# Fitting a helical minibinder to a four-helix bundle

A surface that mixes hydrocarbon with charge poses a double problem: a binder must cover the nonpolar side chains without stranding polar groups away from water. The target here, a four-helix bundle protein from the Parcubacteria group, presented such a surface, with leucine, isoleucine, methionine and phenylalanine among serines, glutamates and lysines.

Target sequence: MIGFVKKLPKNSITERLIPQMVGAGTAVGSNYCEADCAESNKDFIHKMAIANKESKESKHFLRMIVVADPSSASQARSLWKEANELNMIIMTIIKKAKITEANKATRPSKFT

Starting binder sequence: MSSNLTSSQRALADRIERKIEQYQKNSSSIKEKFKSGESSDREIARDLIAAQLSLLDIIVEMFFFIASL

The two are predicted to dock like this:
Amino acid sequence: MIGFVKKLPKNSITERLIPQMVGAGTAVGSNYCEADCAESNKDFIHKMAIANKESKESKHFLRMIVVADPSSASQARSLWKEANELNMIIMTIIKKAKITEANKATRPSKFT
Amino acid sequence: MSSNLTSSQRALADRIERKIEQYQKNSSSIKEKFKSGESSDREIARDLIAAQLSLLDIIVEMFFFIASL
């Protein structure tokens, strides 16, 4: 019973955090396929909102690394900065898609 | 009081560093594509999600490294 799996987790952080992050990776991977194949603008907005949530969680994990290990702090801060810049692009794409969706809902024939 | 890494810990640190370099290269490519407007938002979104997956992989390995200390 105790085999190769027990070799990794000796630490409650490892036993709790890594399964959570693997689950997040599975959700992001599944979302990747669904976003690429999105059939509607509303569907695309929904899938990108999931990506936005996962991106913010990754930034949170990086802040935890900065606190937990000074030797990794420089790398974690660099990754946080890059992840933050990509997160801003995610948010911009969502905003653009929401504007497009709102225009469909409020774009009747003009009487002009 | 520098850290004394085992060969296993050093190998993991080196792998993490290589993955970080690749992520930063991918990030730069995504930012350039978004700024230029040459790629659709759907194409950029695909790249963003792939980058998110690679970032999660790096974070997992960084937590493994911390746990090994």

The 69-residue minibinder met the target with two helices. Each candidate was made from the best design so far, called the current lead, and compared with it. All structures and binding effects described here were computed, and only experiments could confirm them.

## 1. M1S/I20S/S27A/I59V

M1S/I20S/S27A/I59V came out level with the starting design in the prediction. On binder helix 2, V59 kept isoleucine's contacts with target F61 and L62 but gave up M21 and S58. On helix 1, S20 withdrew from target Q75 and L79, and A27 lost a hydrogen bond to target E82. Binder position 1 lay outside the interface. The trimming was tolerated, but a tie did not replace the current lead.

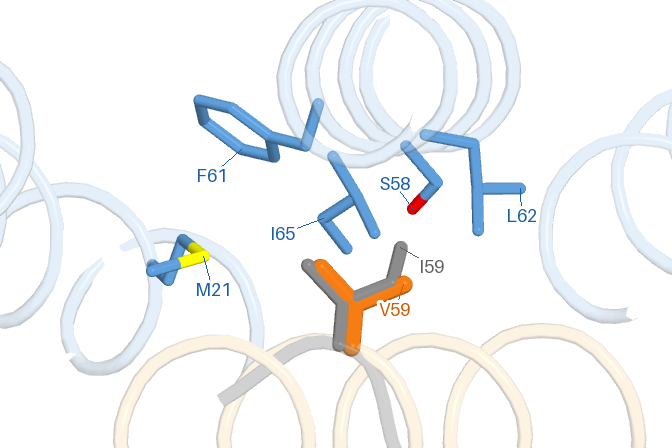
I59V near target M21, S58, F61 and L62, with the old side chain in gray, the new one in orange and target residues in blue. Only one of the repeated predictions is pictured each time, with dashes for its possible hydrogen bonds; a bond that most other predictions lack is treated as absent in the text.

## 2. R42L/I59G/V60W/F64L

R42L/I59G/V60W/F64L underperformed severely in silico. Binder I59 had nestled among target M21, S58, F61 and L62, whereas glycine only grazed M21 and I65. Binder L42 also lost arginine's hydrogen bond to the target A38 backbone, while W60 and L64 reached toward the target's N-terminus. Emptying a nonpolar site with a helix-weakening residue was a plausible cause, though not an isolated one.

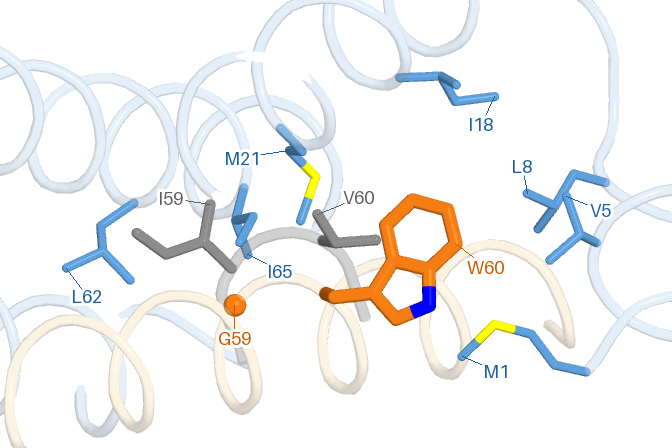
I59G and V60W with target V5, I18, M21, L62 and I65.

## 3. S27E/R46Y/I49F/I59W

With S27E/R46Y/I49F/I59W, the design fell far behind in the prediction. Binder W59 touched target M21, L62 and I65 but no longer S58 or F61. Binder E27 replaced a hydrogen bond with a negative charge beside target E82 and E85, and Y46 exchanged a salt bridge to target D36 for a hydrogen bond. Repulsion and poor fit may have outweighed the contacts that F49 gained with target M48 and A51.

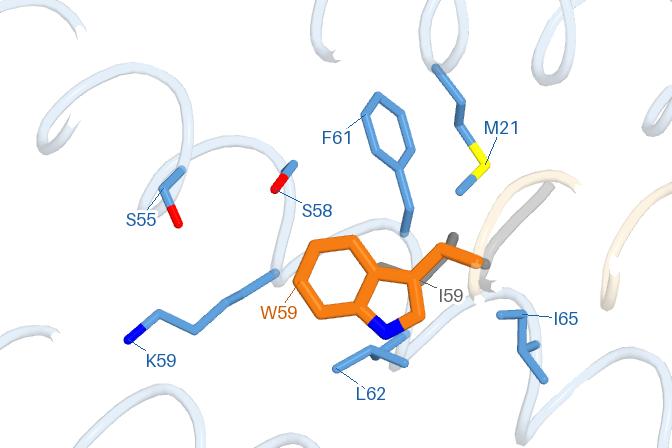
I59W among target M21, S58, F61, L62 and I65.

## 4. L48F/L53A/L56F/F65N

L48F/L53A/L56F/F65N roughly matched the current lead in silico. Binder A53 surrendered contact with target G25, V28 and G29, while F56 spread from target A24 onto G25, V28, E54, S58 and F61. Binder F48 traded target I89 for A51 and S55, and position 65 had little contact to lose. Added aromatic surface may have offset the missing leucine.

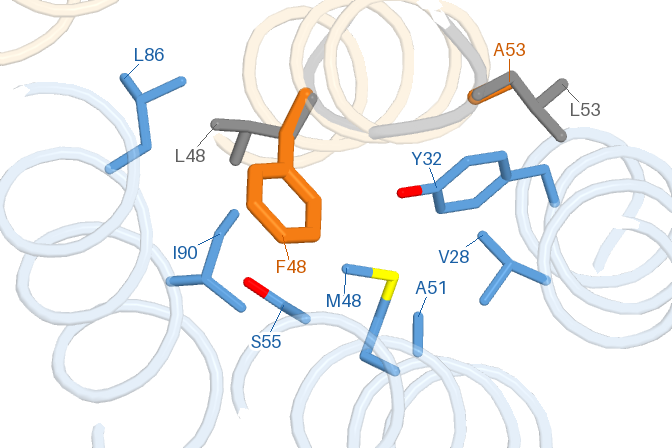
L48F and L53A with target V28, A51, S55, L86 and I90.

## 5. I20E/F63W

The prediction barely distinguished I20E/F63W from the current lead. Binder W63 stayed against target I13, L17, M21 and I65, exchanging F61 for M64 and A68. Binder E20 kept its predecessor's neighbours and added a hydrogen bond to target Q75. The nonpolar patch apparently had room for a larger ring.

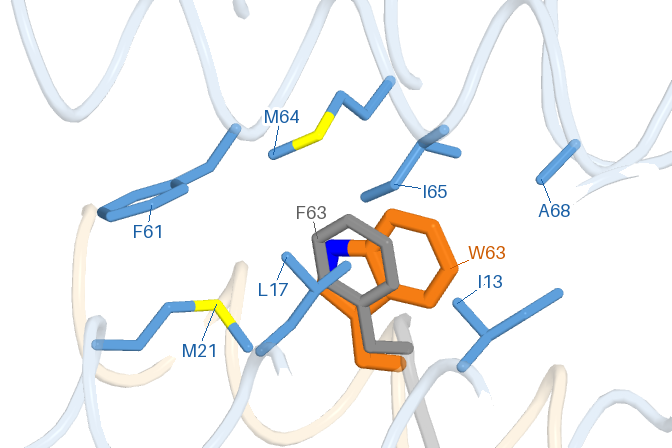
F63W beside target I13, L17, M21, F61, M64 and I65.

## 6. Q24R/R42Y

Q24R/R42Y made no appreciable difference in silico. Binder R24 hydrogen-bonded to target S78 as glutamine had. Binder Y42 lost the bond to the target A38 backbone but still leaned on F44, suggesting that this bond contributed little.

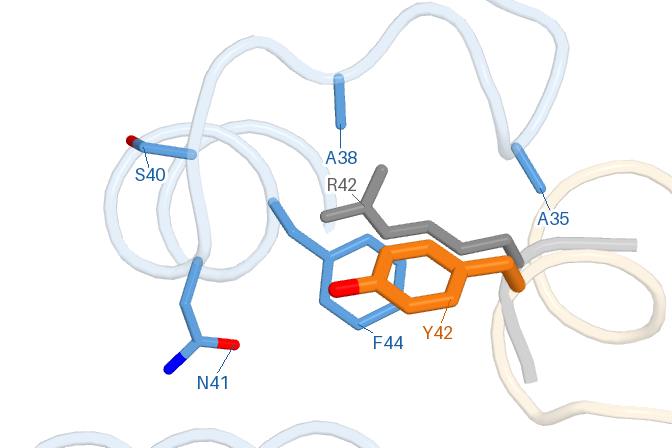
R42Y near target A35, A38 and F44.

## 7. K31Y/F34R/R42M/A50V

K31Y/F34R/R42M/A50V finished about even in the prediction. Binder Y31 forfeited salt bridges to target E82 and E85, and R34 retained target I89 but not T92. Binder M42 kept target F44, while V50 settled against target Y32. The salt bridges seemed dispensable in this combination, perhaps because water competes well for such charges.

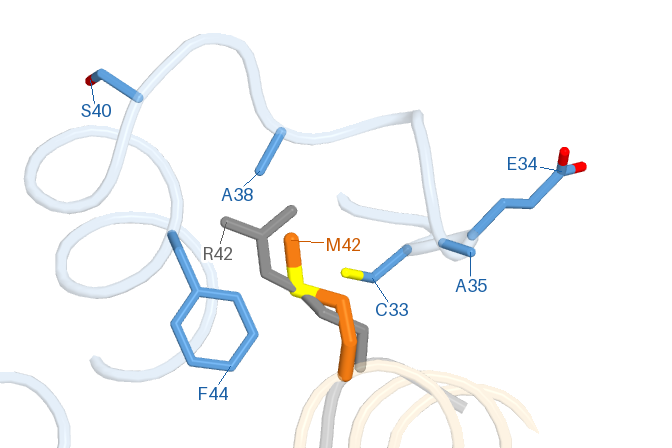
R42M with target A35, A38 and F44.

## 8. I20Y/Q52M/I59F/L69Y

I20Y/Q52M/I59F/L69Y underperformed by a wide margin in silico. Binder M52 could not reproduce glutamine's hydrogen bond to target S58 and turned toward L86, N87 and I90. Binder F59 left target M21 and S58 for L79. Binder Y20 retained only target L79, Y69 found no steady partner, and helix 1 lost its hydrogen bonds from Q24 and S27. A poorer central fit may have disturbed both helices.

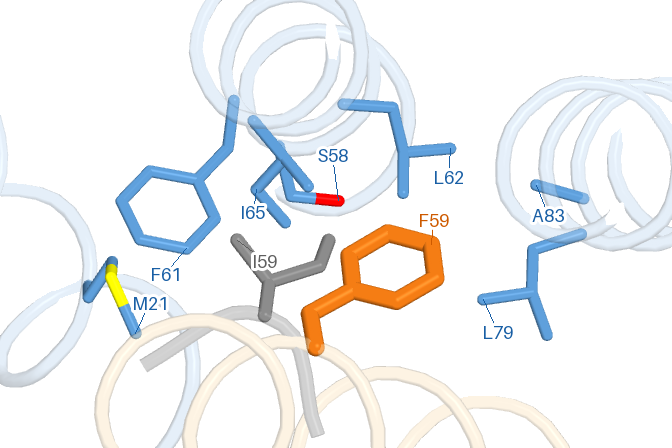
I59F among target M21, S58, F61, L62 and L79.

## 9. R42I/Q52Y

R42I/Q52Y kept pace with the current lead in the prediction. Binder Y52 lost the hydrogen bond to target S58 but lay along V28, E54 and S55, and I42 only brushed target F44. Losing the S58 bond was thus unlikely to explain candidate 8 by itself. Unlike methionine, tyrosine stayed near glutamine's original neighbours.

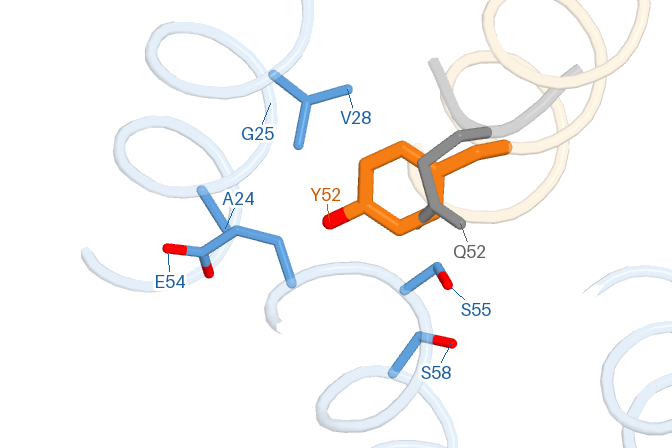
Q52Y beside target V28, E54, S55 and S58.

## 10. F64Y/A67D

F64Y/A67D came out neither ahead nor behind in the prediction. Near the end of binder helix 2, Y64 kept target I18 and added T14, while D67 hydrogen-bonded to the target N11 backbone, where alanine had only grazed T14. These peripheral gains may have merely repaid the cost of displacing water.

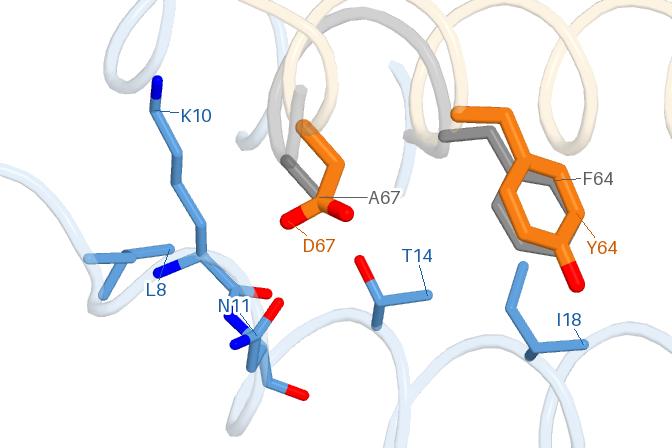
F64Y and A67D with target N11, T14 and I18.

## 11. R42F/F64E

In silico, R42F/F64E performed much like the current lead. Binder F42 preserved contact with target F44, whereas E64 let go of target I18 and found no replacement. The aromatic ring at binder position 64 appeared to carry little of the interface.

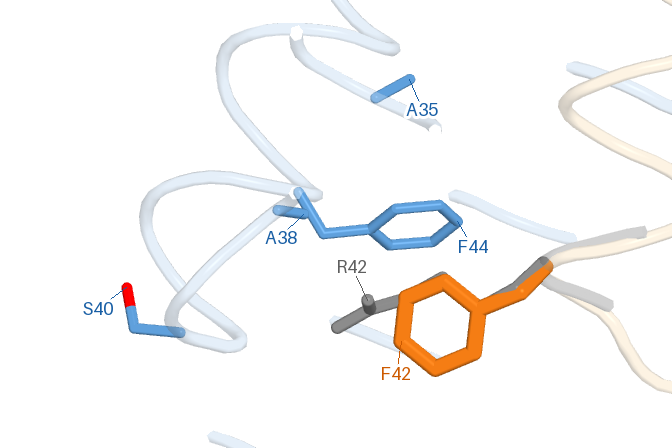
R42F near target A35, A38 and F44.

## 12. I20R/I44V/M62E/F63Y

I20R/I44V/M62E/F63Y came out far behind in the prediction. Binder E62 moved from target I65 and A76 to Q75 and L79, and Y63 lost target I13, L17 and F61. Binder R20 abandoned its packing to bond with target S78, while Q24 and S27 lost their hydrogen bonds; V44 still met target I93. Introducing charges beside nonpolar surface may have been costly, but no single change could be blamed.

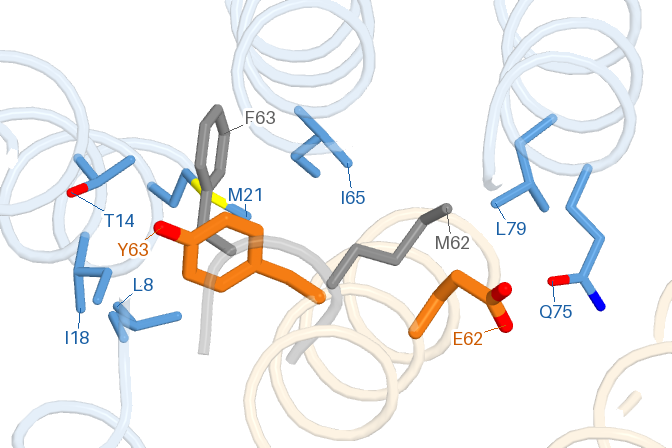
F63Y and M62E with target M21, I65, Q75 and L79.

## 13. L48V/F63H

L48V/F63H was on a par with the current lead in silico. Binder V48 held target L86 and I90 but not I89. Binder H63 lost target I13 and L17, yet touched M21, M64 and I65 and hydrogen-bonded to the F61 backbone. A smaller, more polar ring could evidently be accommodated.

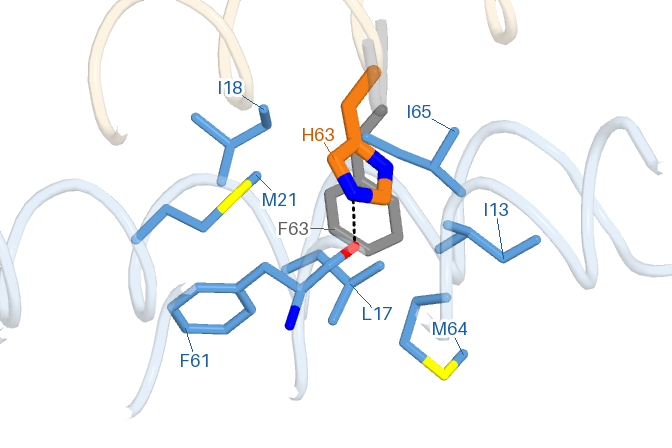
F63H among target M21, F61, M64 and I65.

## 14. I58V/L69N

I58V/L69N left the predicted standing essentially unchanged. Binder position 58 only skimmed target L79 with either side chain, and the terminal residue swapped a glancing contact with target D69 for one with K10. Neither position had much interface to lose.

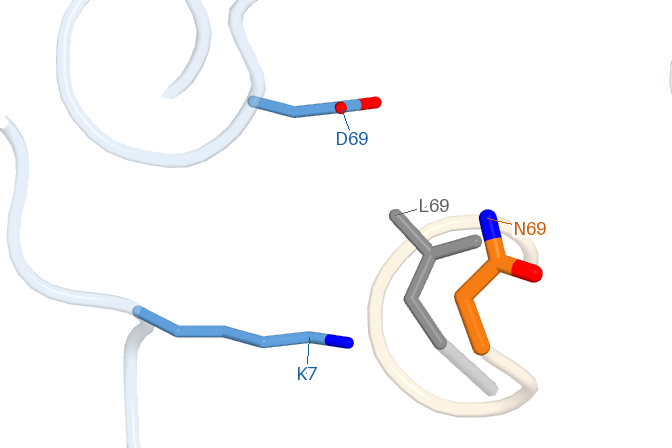
L69N with target K7 and D69.

## 15. V60S/F64E

V60S/F64E roughly tied with the current lead, still the starting design, in silico. Binder S60 kept only a trace of valine's contact with target M21, and E64 again released target I18. This nonpolar edge seemed to add little to predicted binding.

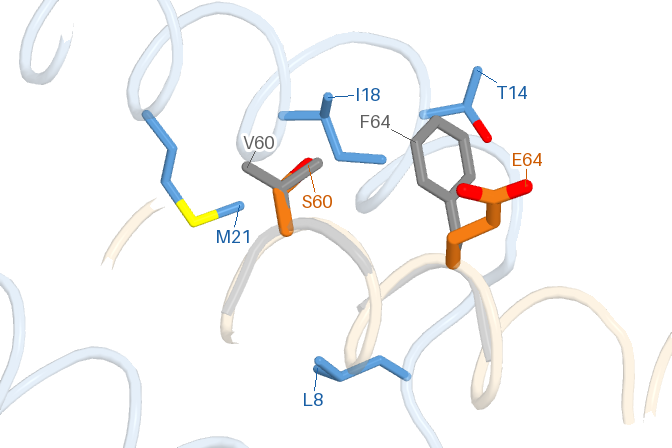
V60S and F64E near target T14, I18 and M21.

## 16. T6N/R42H/L56N/M62Q

T6N/R42H/L56N/M62Q outperformed the starting design in silico and became the current lead. Binder L56 had rested on target A24, whereas N56 hydrogen-bonded to target S58. Binder Q62 kept methionine's contact with target I65, left A76 and bonded to S72. Binder H42 retained target F44, and N6 remained outside the interface. Pairing neutral amides with serine hydroxyls was a reasonable explanation, although the changes were not tested separately. All four were carried forward.

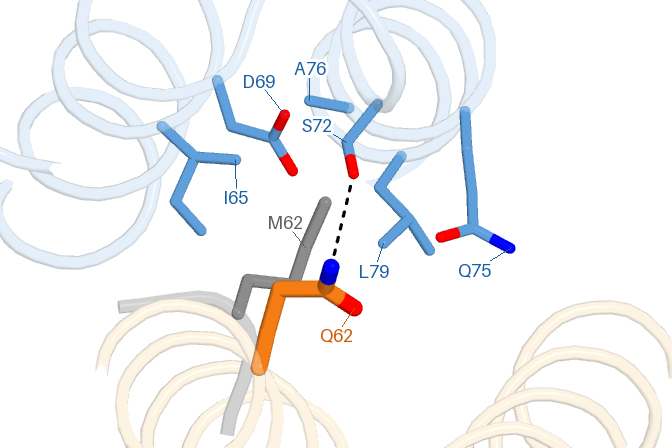
M62Q beside target I65, S72, Q75 and A76.

## 17. S27D/V60A/Q62N/I66N

Against the new current lead, S27D/V60A/Q62N/I66N underperformed in silico. Binder D27 put a carboxylate near target E82 and E85, echoing candidate 3. The shorter N62 lost target I65 and S72, N66 left target I65 and D69 for V5 and K6, and A60 released target M21. Binder F63 also lost target L17 and I65. Both repulsion and the altered seating of the end of helix 2 may have contributed.

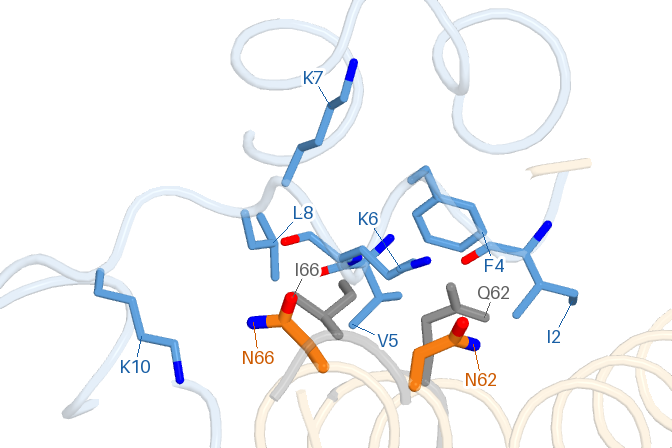
I66N and Q62N near target I2, F4, V5 and K6, with the old binder superimposed on the new pose.

## 18. F34Y/I59L

F34Y/I59L came out behind in the prediction and was not kept. Binder L59 retained target S58, F61 and L62 but lost M21, and Y34 traded target T92 for I93. The hydrogen bond from binder Q62 to target S72 also disappeared. Valine at position 59 had lost M21 without evident penalty, so leucine's different branching, or the accompanying tyrosine, seemed a likelier cause than that contact.

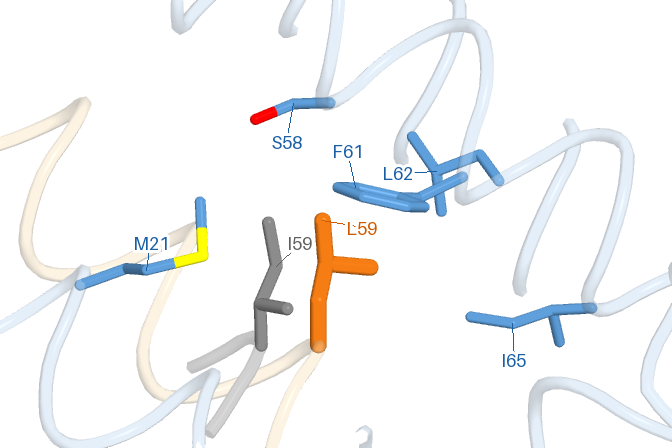
I59L among target M21, S58, F61 and L62.

## 19. A45G/V60S

A45G/V60S came out ahead in the prediction, and both changes were kept. Binder G45 all but lost alanine's contacts with target F44 and M48, and S60 no longer held target M21, so the local contacts did not explain the gain. The pose shifted, however, and new hydrogen bonds joined binder Q52 to the target E54 backbone and binder Q62 to target Q75. Smaller side chains may have let the helix reseat. V60S had brought no gain in candidate 15, but that different background did not isolate A45G.

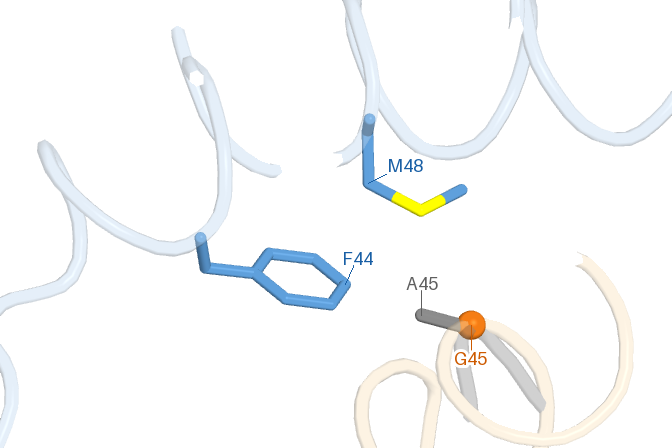
A45G beside target F44 and M48, with the old binder superimposed on the new pose.

## What the target favored

Candidate 19 was the best design overall, outperforming the start in silico with a confidently modelled interface. It carried T6N/R42H/A45G/L56N/V60S/M62Q.

Final binder sequence: MSSNLNSSQRALADRIERKIEQYQKNSSSIKEKFKSGESSDHEIGRDLIAAQLSLNDIISEQFFFIASL

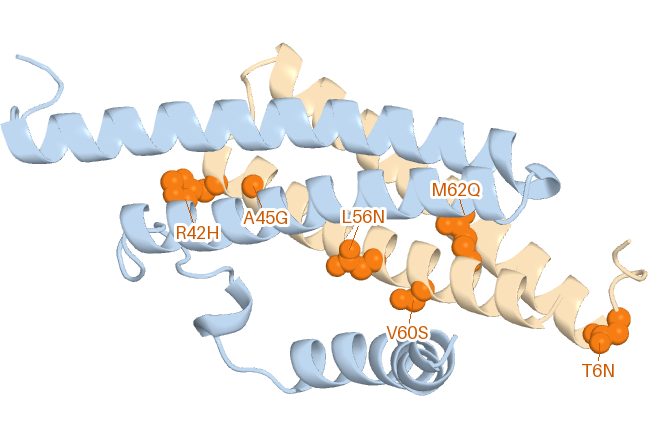
The final complex, with the target in pale blue, the binder in pale orange and side chains that differ from the start as orange spheres.

The predictions favored a nonpolar framework surrounding neutral hydrogen-bonding groups. On binder helix 1, I20, Y23, I30 and F34 covered the target stretch containing L79, L86 and I89. On helix 2, I44, L48 and I49 met the patch around target M48, I90 and I93, while I59, F63 and I66 covered target F61, L62 and I65. Among them, the binder amides Q52, N56 and Q62 bonded to target E54, S55, S58 and Q75. Binder K31 and D41 added salt bridges, although those of K31 appeared expendable.

Binder position 59 appeared to need a medium-sized, β-branched side chain: isoleucine or valine served, whereas every candidate with glycine, leucine, phenylalanine or tryptophan there fell behind. Position 27 suited a small neutral residue, position 62 a long uncharged one, and position 63 accepted phenylalanine, tryptophan or histidine. Positions 42 and 64 were permissive, and small residues at 45 and 60 were favored together.

Since every candidate combined changes, these preferences remained inferences. Within that limit, the predictions favored keeping acids at binder position 27 away from target E82 and E85, neither emptying nor overfilling the site beside target F61 and L62, and preserving the contacts around target I65.